Q: What is the target, and what are the starting sequences?

A: The target is a Mur ligase C-terminal domain-containing protein from a Flavobacteriales bacterium, possibly just one domain of it. The binder is a nanobody of 115 residues. All structures and outcomes here come from computational predictions assessed at the interface, and none is measured.

Target: MRATIQSIEKALDNKLVSARKENLQRLADIEHRLEFVATVDGVEYINDAKSTDVNSTWYSLDCLEGPVIWIASSCQFEEDYALLKEVDISNVKALIVLGEAKDEFVRRFDGRIELVTKVNTLTEAVSHAMIGSDKGDMVLFSPACSDYQNFRHYKEAGQQFRKAVREVQLINR

Starting nanobody: QVQLQESGGGLVQAGGSLRLSCAVSGITVSTYTMYWYRQAPGKQRELVAIILKSGRTKYADSAKGRFTISRDNTKNTVYLQMDNLKPEDTAVYYCNAEDAVDDYWGQGTQVTVSS

Here is the predicted structure of the unmutated complex.
């Protein structure tokens, strides 16, 4: 008897999540890992640029207990998209995709997230997050992808996220 | 085929009001997030207002208290009521419909606010 696709995907996700959670705990306190950047108008901005795969981003989303506006990078790999289907994203109220996203990526969130939008820069992403947020929300930059079209490595992406957040702090004081 | 057609722009004195309309065909507006953007000459396009599929609305700080986005599902039309207009509101205003995979734009309507 063939196991259902859902049961196989759930078993795989559990193995990946458990291994990734252990690794993340050992790497706690590193730059670009669930790093608090600022609070702007009652909204917390969190840099998680080091989460360059689905399991790392899943762990980050699972650690946050409030409504999340999630800024993700576009993915080029179909395997990463399939794993995202089984992730619990019930705390995600909006998804902002940085870069040119494949339809397969955004379809994984169809009907699961009320607001899904695409932007070209981290400055745009933070601006959309600020407009779409309410007090008590968290804005999480967590790419979920190992392949950034506009960055050489996650540190560059994290630095640009911090810069974008500081820019909106100055505009909105 | 999908078409978004903005109308209602024009010349208005500061302190005046305009109501922009975005008549939509080919899709149902209530199944999309609807946006108003604007772009002044030499500036980047900026988001002005959002109406979510649920009917909830969000506004940029520059629009709060002065602009109101609304939707009439029976006419398949989205509106932007713009009150207490200022010269800095002068721009081309664009209607945008977006869902997970689709991204449709109108051609824009000019709003000019004289002092």
């Amino acid at each position: 008897m063939r196991a259902t696709i859902q049961s196989i995907e759930k078993a795989l996700d559990n193995k990946l999540v458990s291994a990734r959670k252990e690794n993340l705990q050992r790497l706690a306190d590193i730059e670009h890992r669930l790093e608090f950047v600022a609070t702007v108008d009652g909204v917390e901005y969190i840099n998680d640029a080091k989460s360059t795969d689905v399991n790392s981003t899943w762990y980050s989303l699972d650690c946050l207990e409030g409504p999340v506006i999630w800024i993700a990078s576009s993915c080029q790999f179909e395997e990463d998209y399939a794993l995202l289907k089984e992730v619990d994203i019930s705390n995600v109220k909006a998804l902002i995709v940085l870069g040119e996203a494949k339809d397969e990526f955004v379809r994984r969130f169809d009907g699961r997230i009320e607001l899904v939008t695409k932007v070209n820069t981290l400055t745009e992403a933070v601006s959309h997050a600020m407009i779409g947020s309410d007090k008590g929300d968290m804005v999480l930059f967590s790419p979920a992808c190992s392949d950034y079209q506009n960055f050489r490595h996650y540190k560059e992406a994290g630095q640009q996220f911090r810069k974008a957040v500081r820019e909106v702090q100055l505009i909105n004081r | 085929q999908v078409q978004l057609q903005e109308s209602g722009g024009g010349l208005v004195q500061a302190g005046g009001s305009l109501r922009l309309s975005c008549a939509v065909s080919g899709i149902t507006v209530s199944t999309y997030t609807m946006y108003w953007y604007r772009q002044a000459p030499g500036k980047q396009r900026e988001l002005v207002a959002i109406i979510l599929k649920s009917g909830r609305t969000k506004y940029a700080d520059s629009a709060k208290g002065r602009f109101t986005i609304s939707r009439d599902n029976t006419k398949n039309t989205v509106y932007l009521q713009m009150d207490n207009l200022k010269p800095e509101d002068t721009a081309v205003y664009y209607c945008n419909a977006e869902d997970a995979v689709d991204d449709y734009w109108g051609q824009g309507t000019q709003v000019t606010v004289s002092s």

Q: Which part of the target forms the site?

A: It includes a strand from Leu115 to Lys118, helical residues such as Val106, His128, Ile131 and Gly132, and loop residues such as Lys93, Glu114, Ser133 and Asp134. Numbering runs sequentially along each chain, with no antibody scheme. Each candidate is compared with the incumbent, the best design so far.

Q: What does changing the binder's Ala100 to Met, in CDR3, do?

A: It is predicted to diminish binding. Neither the starting design nor this candidate settles into a reliable pose, so no contacts can explain the difference. The starting design remains the incumbent.

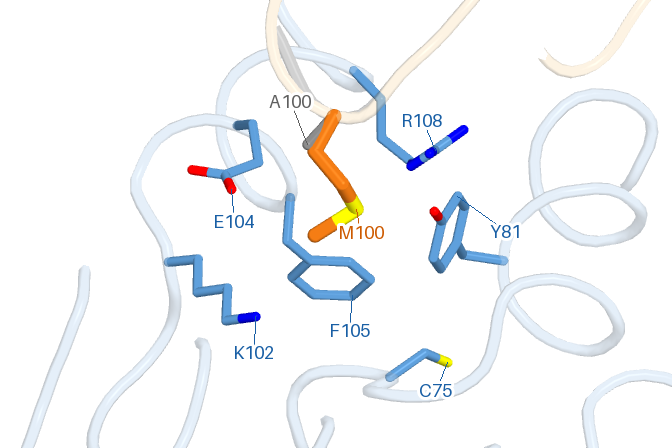
Ala100 to Met near target Phe105 and Arg108, with the old binder laid onto the new pose; in close-ups the old side chain is gray, the new one orange and target residues blue. Here and below, any dashes link polar atoms that lie close in one sampled model; only those that persist from model to model count as bonds in the text.

Q: And Ala100 to Phe?

A: This too is predicted to diminish binding, and Ala stays. The placement is still uncertain, so the cause is unclear, but neither of these larger hydrophobic side chains helps in this background.

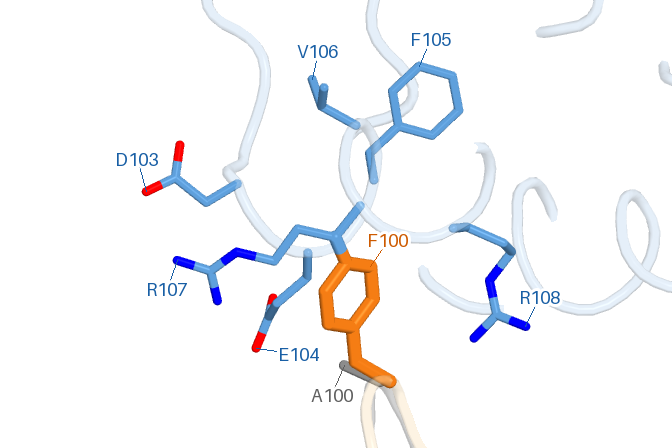
Ala100 to Phe near target Phe105, Val106 and Arg107, with the old binder laid onto the new pose.

Q: What about the binder's Tyr35 to Phe, in CDR1?

A: The substitution is predicted to boost binding greatly, and this candidate becomes the incumbent. The nanobody now has a well-defined pose, in which Phe35 just brushes the target's Leu115 and Thr117. Removing the hydroxyl may spare a polar group an awkward environment in this particular sequence, but such light contacts hardly explain so large a gain.

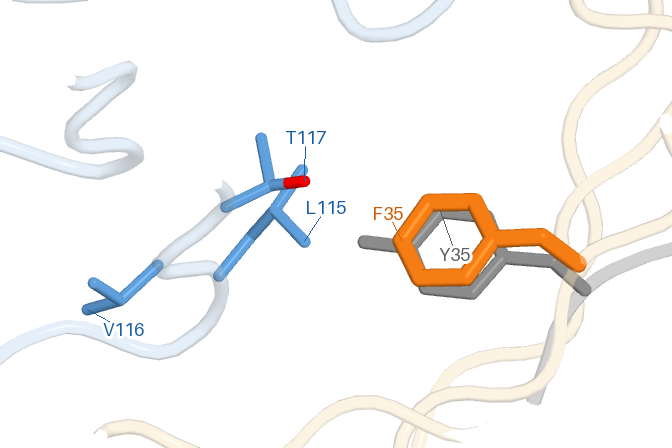
Tyr35 to Phe beside target Leu115, Val116 and Thr117.

Q: How does the binder fare with Leu52 to Asn in CDR2, together with Ala100 to Gly?

A: The pair is predicted to diminish binding sharply and is dropped. In the incumbent, Leu52 rests against the target's Glu114 and Leu115, and Ala100 against its Asp110. The candidate has no dependable pose. Asn replaces a greasy surface with a polar one, while Gly removes a methyl and loosens the loop; either could be responsible.

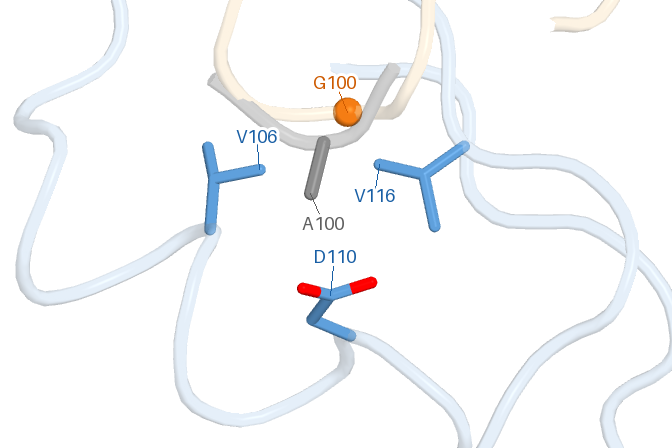
Ala100 to Gly near target Val106, Asp110 and Val116, with the variant laid onto the earlier design's pose.

Q: What happens with Arg56 to Asn in the binder's CDR2?

A: Predicted binding is essentially unchanged, so the incumbent keeps Arg. Arg56 forms a salt bridge with the target's Glu114, which the shorter, neutral Asn only grazes. That bridge apparently contributes little, as is common for charge pairs that compete with water.

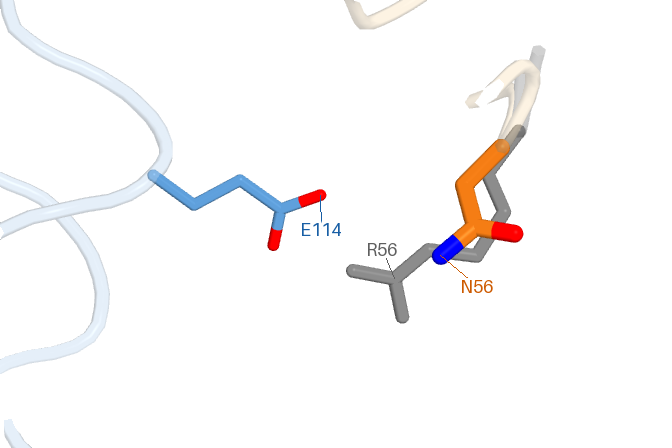
Arg56 to Asn beside target Glu114.

Q: And Ser54 to His, in the same loop?

A: His is predicted to diminish binding severely, so Ser stays. Ser54 makes only faint contact with the target's Glu114, yet the pose becomes unreliable once it is replaced. A bulky ring may not fit there or may disturb the CDR2 turn; the old contact alone does not account for the loss.

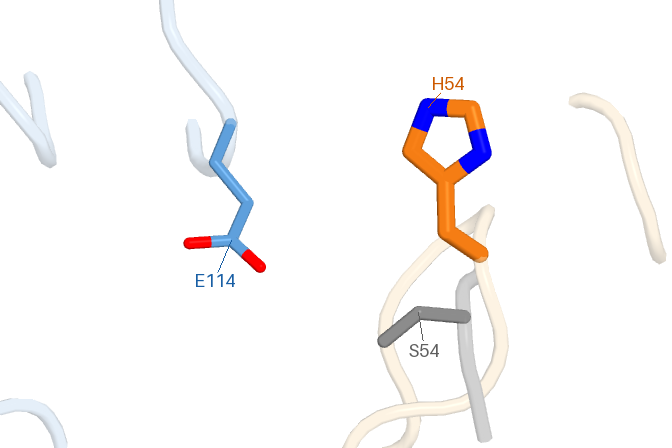
Ser54 to His beside target Glu114.

Q: What does the binder's Lys58 to Phe do, also in CDR2?

A: It is predicted to diminish binding by a wide margin and is not kept. Lys58 lies against the target's Ile131 and Gly132 and forms a salt bridge with Asp134. Phe preserves the packing but offers the carboxylate nothing, which suggests that this position needs a polar partner for Asp134.

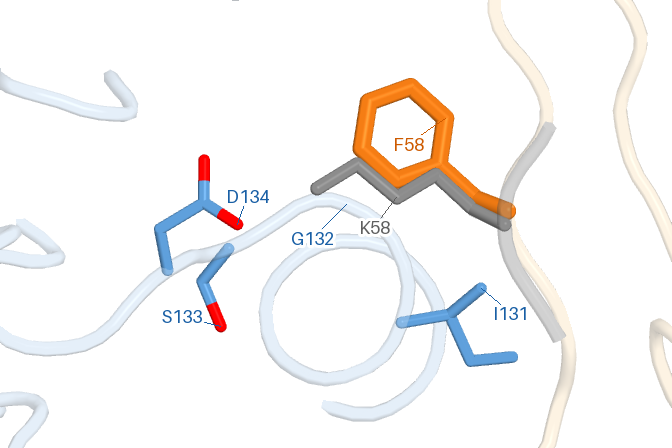
Lys58 to Phe beside target Ile131, Gly132, Ser133 and Asp134.

Q: What about the binder's Phe35 to Ser?

A: Here the change is predicted to diminish binding heavily, and Phe remains. The ring's light touch on the target's Leu115 and Thr117 gives way to no consistent contact, and the binder's Ile50 also stops packing against the target's Ile131. The ring may therefore support neighbouring side chains, doing more than its own contacts suggest.

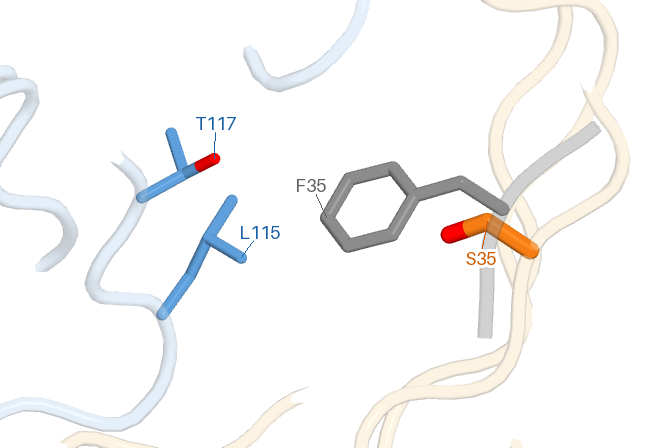
Phe35 to Ser beside target Leu115 and Thr117.

Q: How does the binder's Lys58 to Tyr compare?

A: Tyr is predicted to boost binding, giving a new incumbent with Phe35 and Tyr58. It retains the packing on the target's Ile131 and Gly132 and replaces the salt bridge to Asp134 with a hydrogen bond. Meanwhile, the binder's Arg56 switches its salt bridge from Glu114 to Asp134. Since Phe differs from Tyr only by the hydroxyl, that group is probably what lets a ring succeed here.

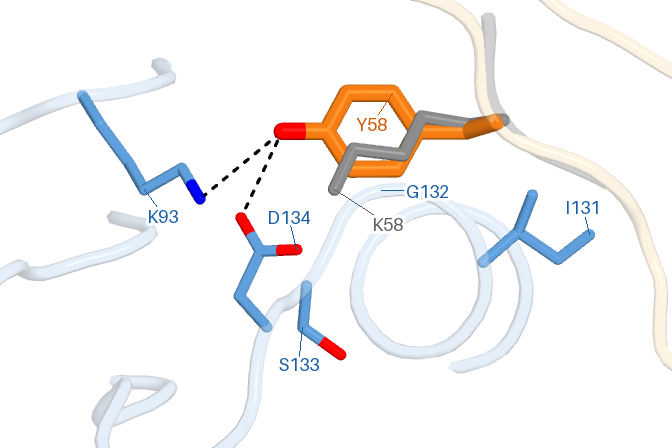
Lys58 to Tyr among target Lys93, Ile131, Gly132 and Asp134.

Q: And Tyr58 to Arg?

A: That is predicted to diminish binding, so Tyr stays. Arg forms a salt bridge with the target's Asp134 and still lies on Gly132, but it loses the packing on Ile131 and brings a positive charge near the target's Lys93. The binder's Arg56 returns to Glu114. Repulsion and poorer packing plausibly outweigh the new charge pair.

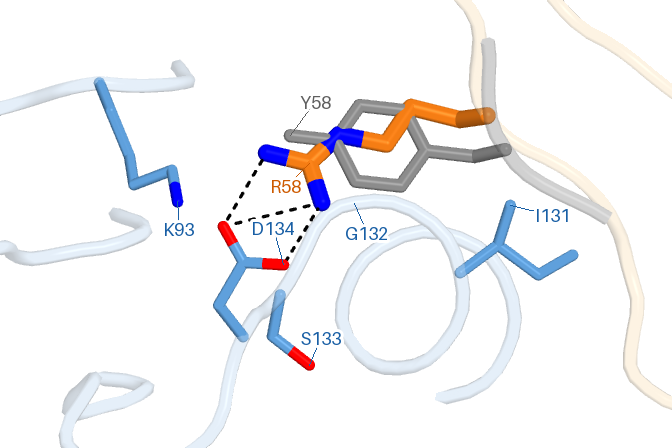
Tyr58 to Arg among target Lys93, Ile131, Gly132 and Asp134.

Q: What comes of Ile50 to Val with Tyr58 to Trp, both in the binder's CDR2?

A: Together they are predicted to diminish binding drastically, and neither is kept. Ile50 lightly touches the target's Ile131, while Tyr58 covers Ile131 and Gly132 and bonds to Asp134. The candidate cannot be placed with confidence. Val is shorter, and Trp is bulkier with its hydrogen-bond donor in a different place, but their effects cannot be separated.

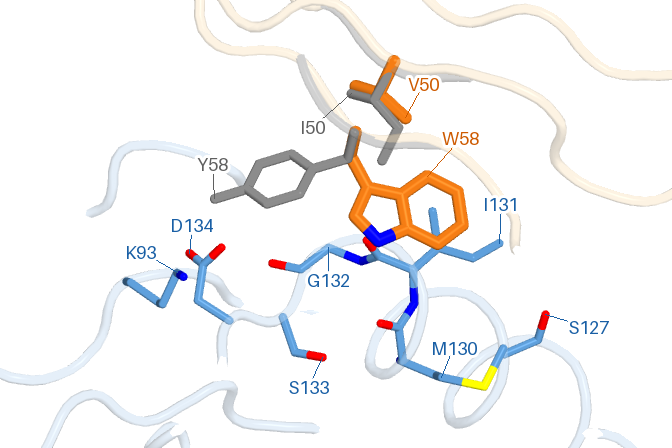
Tyr58 to Trp and Ile50 to Val near target Ile131, Gly132 and Asp134, with the variant laid onto the earlier design's pose.

Q: What about Glu98 to Gln in the binder's CDR3?

A: It leaves predicted binding about the same, and the incumbent stands. Both side chains pack against the target's Thr117 and hydrogen bond to it, though Gln lacks the bond that Glu makes to the backbone of Lys118. Neither that bond nor the negative charge seems essential here.

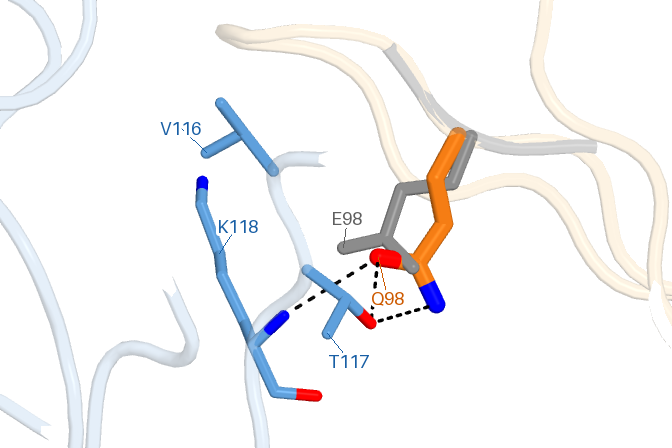
Glu98 to Gln beside target Val116, Thr117 and Lys118.

Q: What happens when the binder takes Phe35 to Tyr and Glu98 to Arg together?

A: The combination is predicted to boost binding and becomes the incumbent, with Tyr58 carried along. Where Phe35 only skimmed the target's Leu115 and Thr117, Tyr35 hydrogen bonds to Thr117 and His128 and packs against His128. The binder's Tyr37 gives up its own bond and packing with that histidine. Arg98, like Glu, bonds to Thr117 and the Lys118 backbone, but its packing shifts from Thr117 to Lys118.

Elsewhere in the binder, Ala100 gains contact with Thr117, the Val101 backbone bonds to Lys118, and Tyr58 now packs on Asp134. Neither substitution can take the credit alone. Tyr35 is also the starting residue, whose removal helped earlier, so the value of its hydroxyl appears to depend on the surrounding residues.

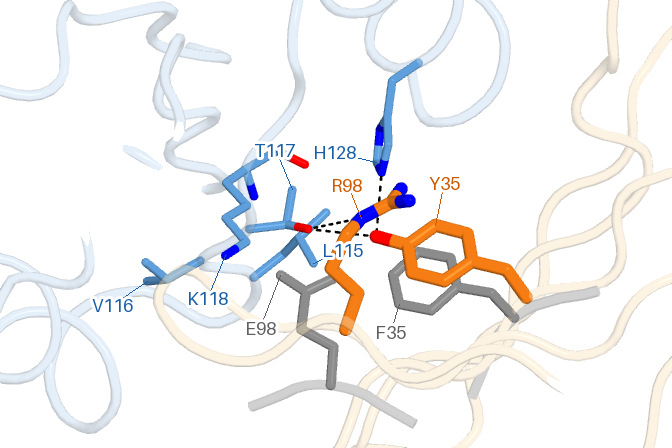
Glu98 to Arg and Phe35 to Tyr near target Thr117, Lys118 and His128.

Q: And the binder's Tyr58 to His with Ala100 to Asp?

A: This candidate is predicted to diminish binding steeply and is discarded. In the incumbent, Tyr58 spans the target's Ile131 to Asp134 and bonds to the aspartate, while Ala100 nestles against Val106, Val116 and Thr117. No trustworthy pose survives. His may be too short to reach Asp134, and Asp would put a charge on a largely nonpolar patch, but either or both could be the cause.

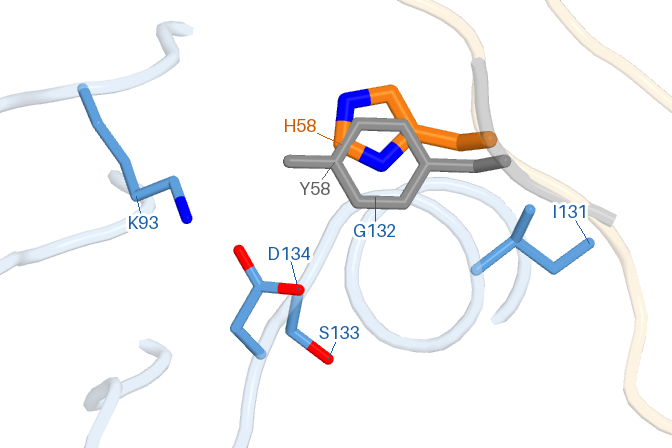
Tyr58 to His near target Lys93, Ile131, Gly132 and Asp134.

Q: What does the binder's Tyr58 to Leu do?

A: Leu is predicted to diminish binding markedly, so Tyr is retained. Broad packing shrinks to glancing contact with the target's Ile131 and Gly132, and the hydrogen bond to Asp134 disappears. The binder's Arg56 pairs with Glu114 and comes close to the like-charged Lys93. Further away, Tyr35 loses its bond to His128 and Arg98 its bond to Thr117, suggesting that position 58 helps seat the whole nanobody.

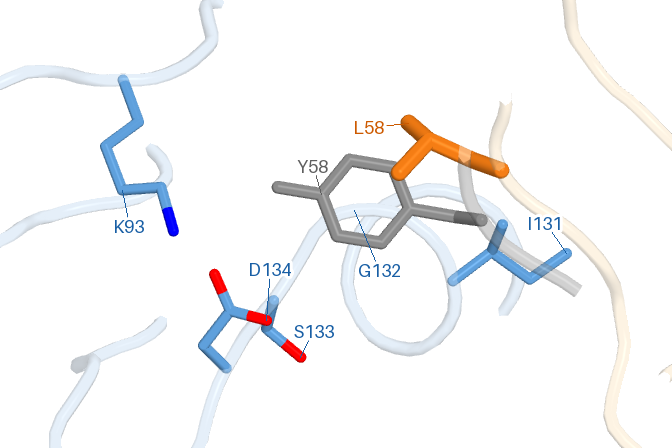
Tyr58 to Leu among target Lys93, Ile131, Gly132 and Asp134.

Q: Which design is best overall?

A: It is the one differing from the start by Lys58 to Tyr and Glu98 to Arg, with position 35 back at Tyr. These changes are predicted to boost binding greatly over the start, and the modelled interface is confident.

Final nanobody: QVQLQESGGGLVQAGGSLRLSCAVSGITVSTYTMYWYRQAPGKQRELVAIILKSGRTYYADSAKGRFTISRDNTKNTVYLQMDNLKPEDTAVYYCNARDAVDDYWGQGTQVTVSS

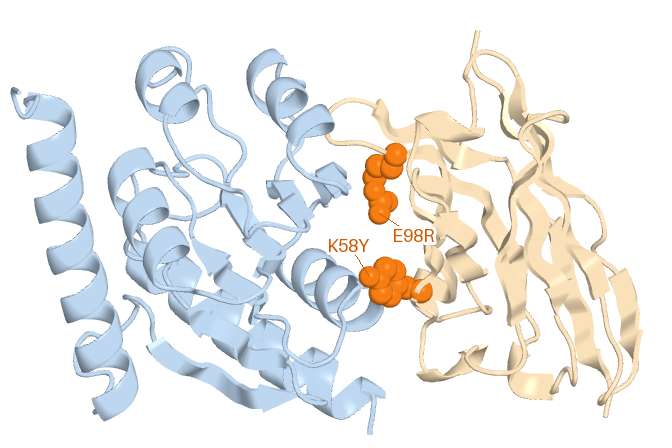
The whole final complex, with the target pale blue, the binder pale orange and side chains that differ from the start as orange spheres.

Q: What does this target want from a binder?

A: The predictions most clearly favor Tyr at binder position 58, with a ring to cover the target's Ile131 and Gly132 and a hydroxyl to meet Asp134. They also favor an aromatic residue at 35: Phe in the starting background, or Tyr alongside Arg98, where both reach the target's Thr117. Position 98 accommodates long polar side chains that can hydrogen bond there.

Around these, the best model keeps a small Ala100 against the target's Val106 and Val116, a small Ser54 bonded to Glu114, and Leu52 and Thr33 on Leu115. The binder's Leu47, Ile50 and Ala60 gather around the target's Ile131, though none is varied alone. The charge at binder position 56 looks dispensable, at least alongside Lys58.

The predictions argue against purely hydrophobic side chains at 58, Arg there near the target's Lys93, a tiny residue at 35, and added bulk at 54 or, in the starting background, at 100.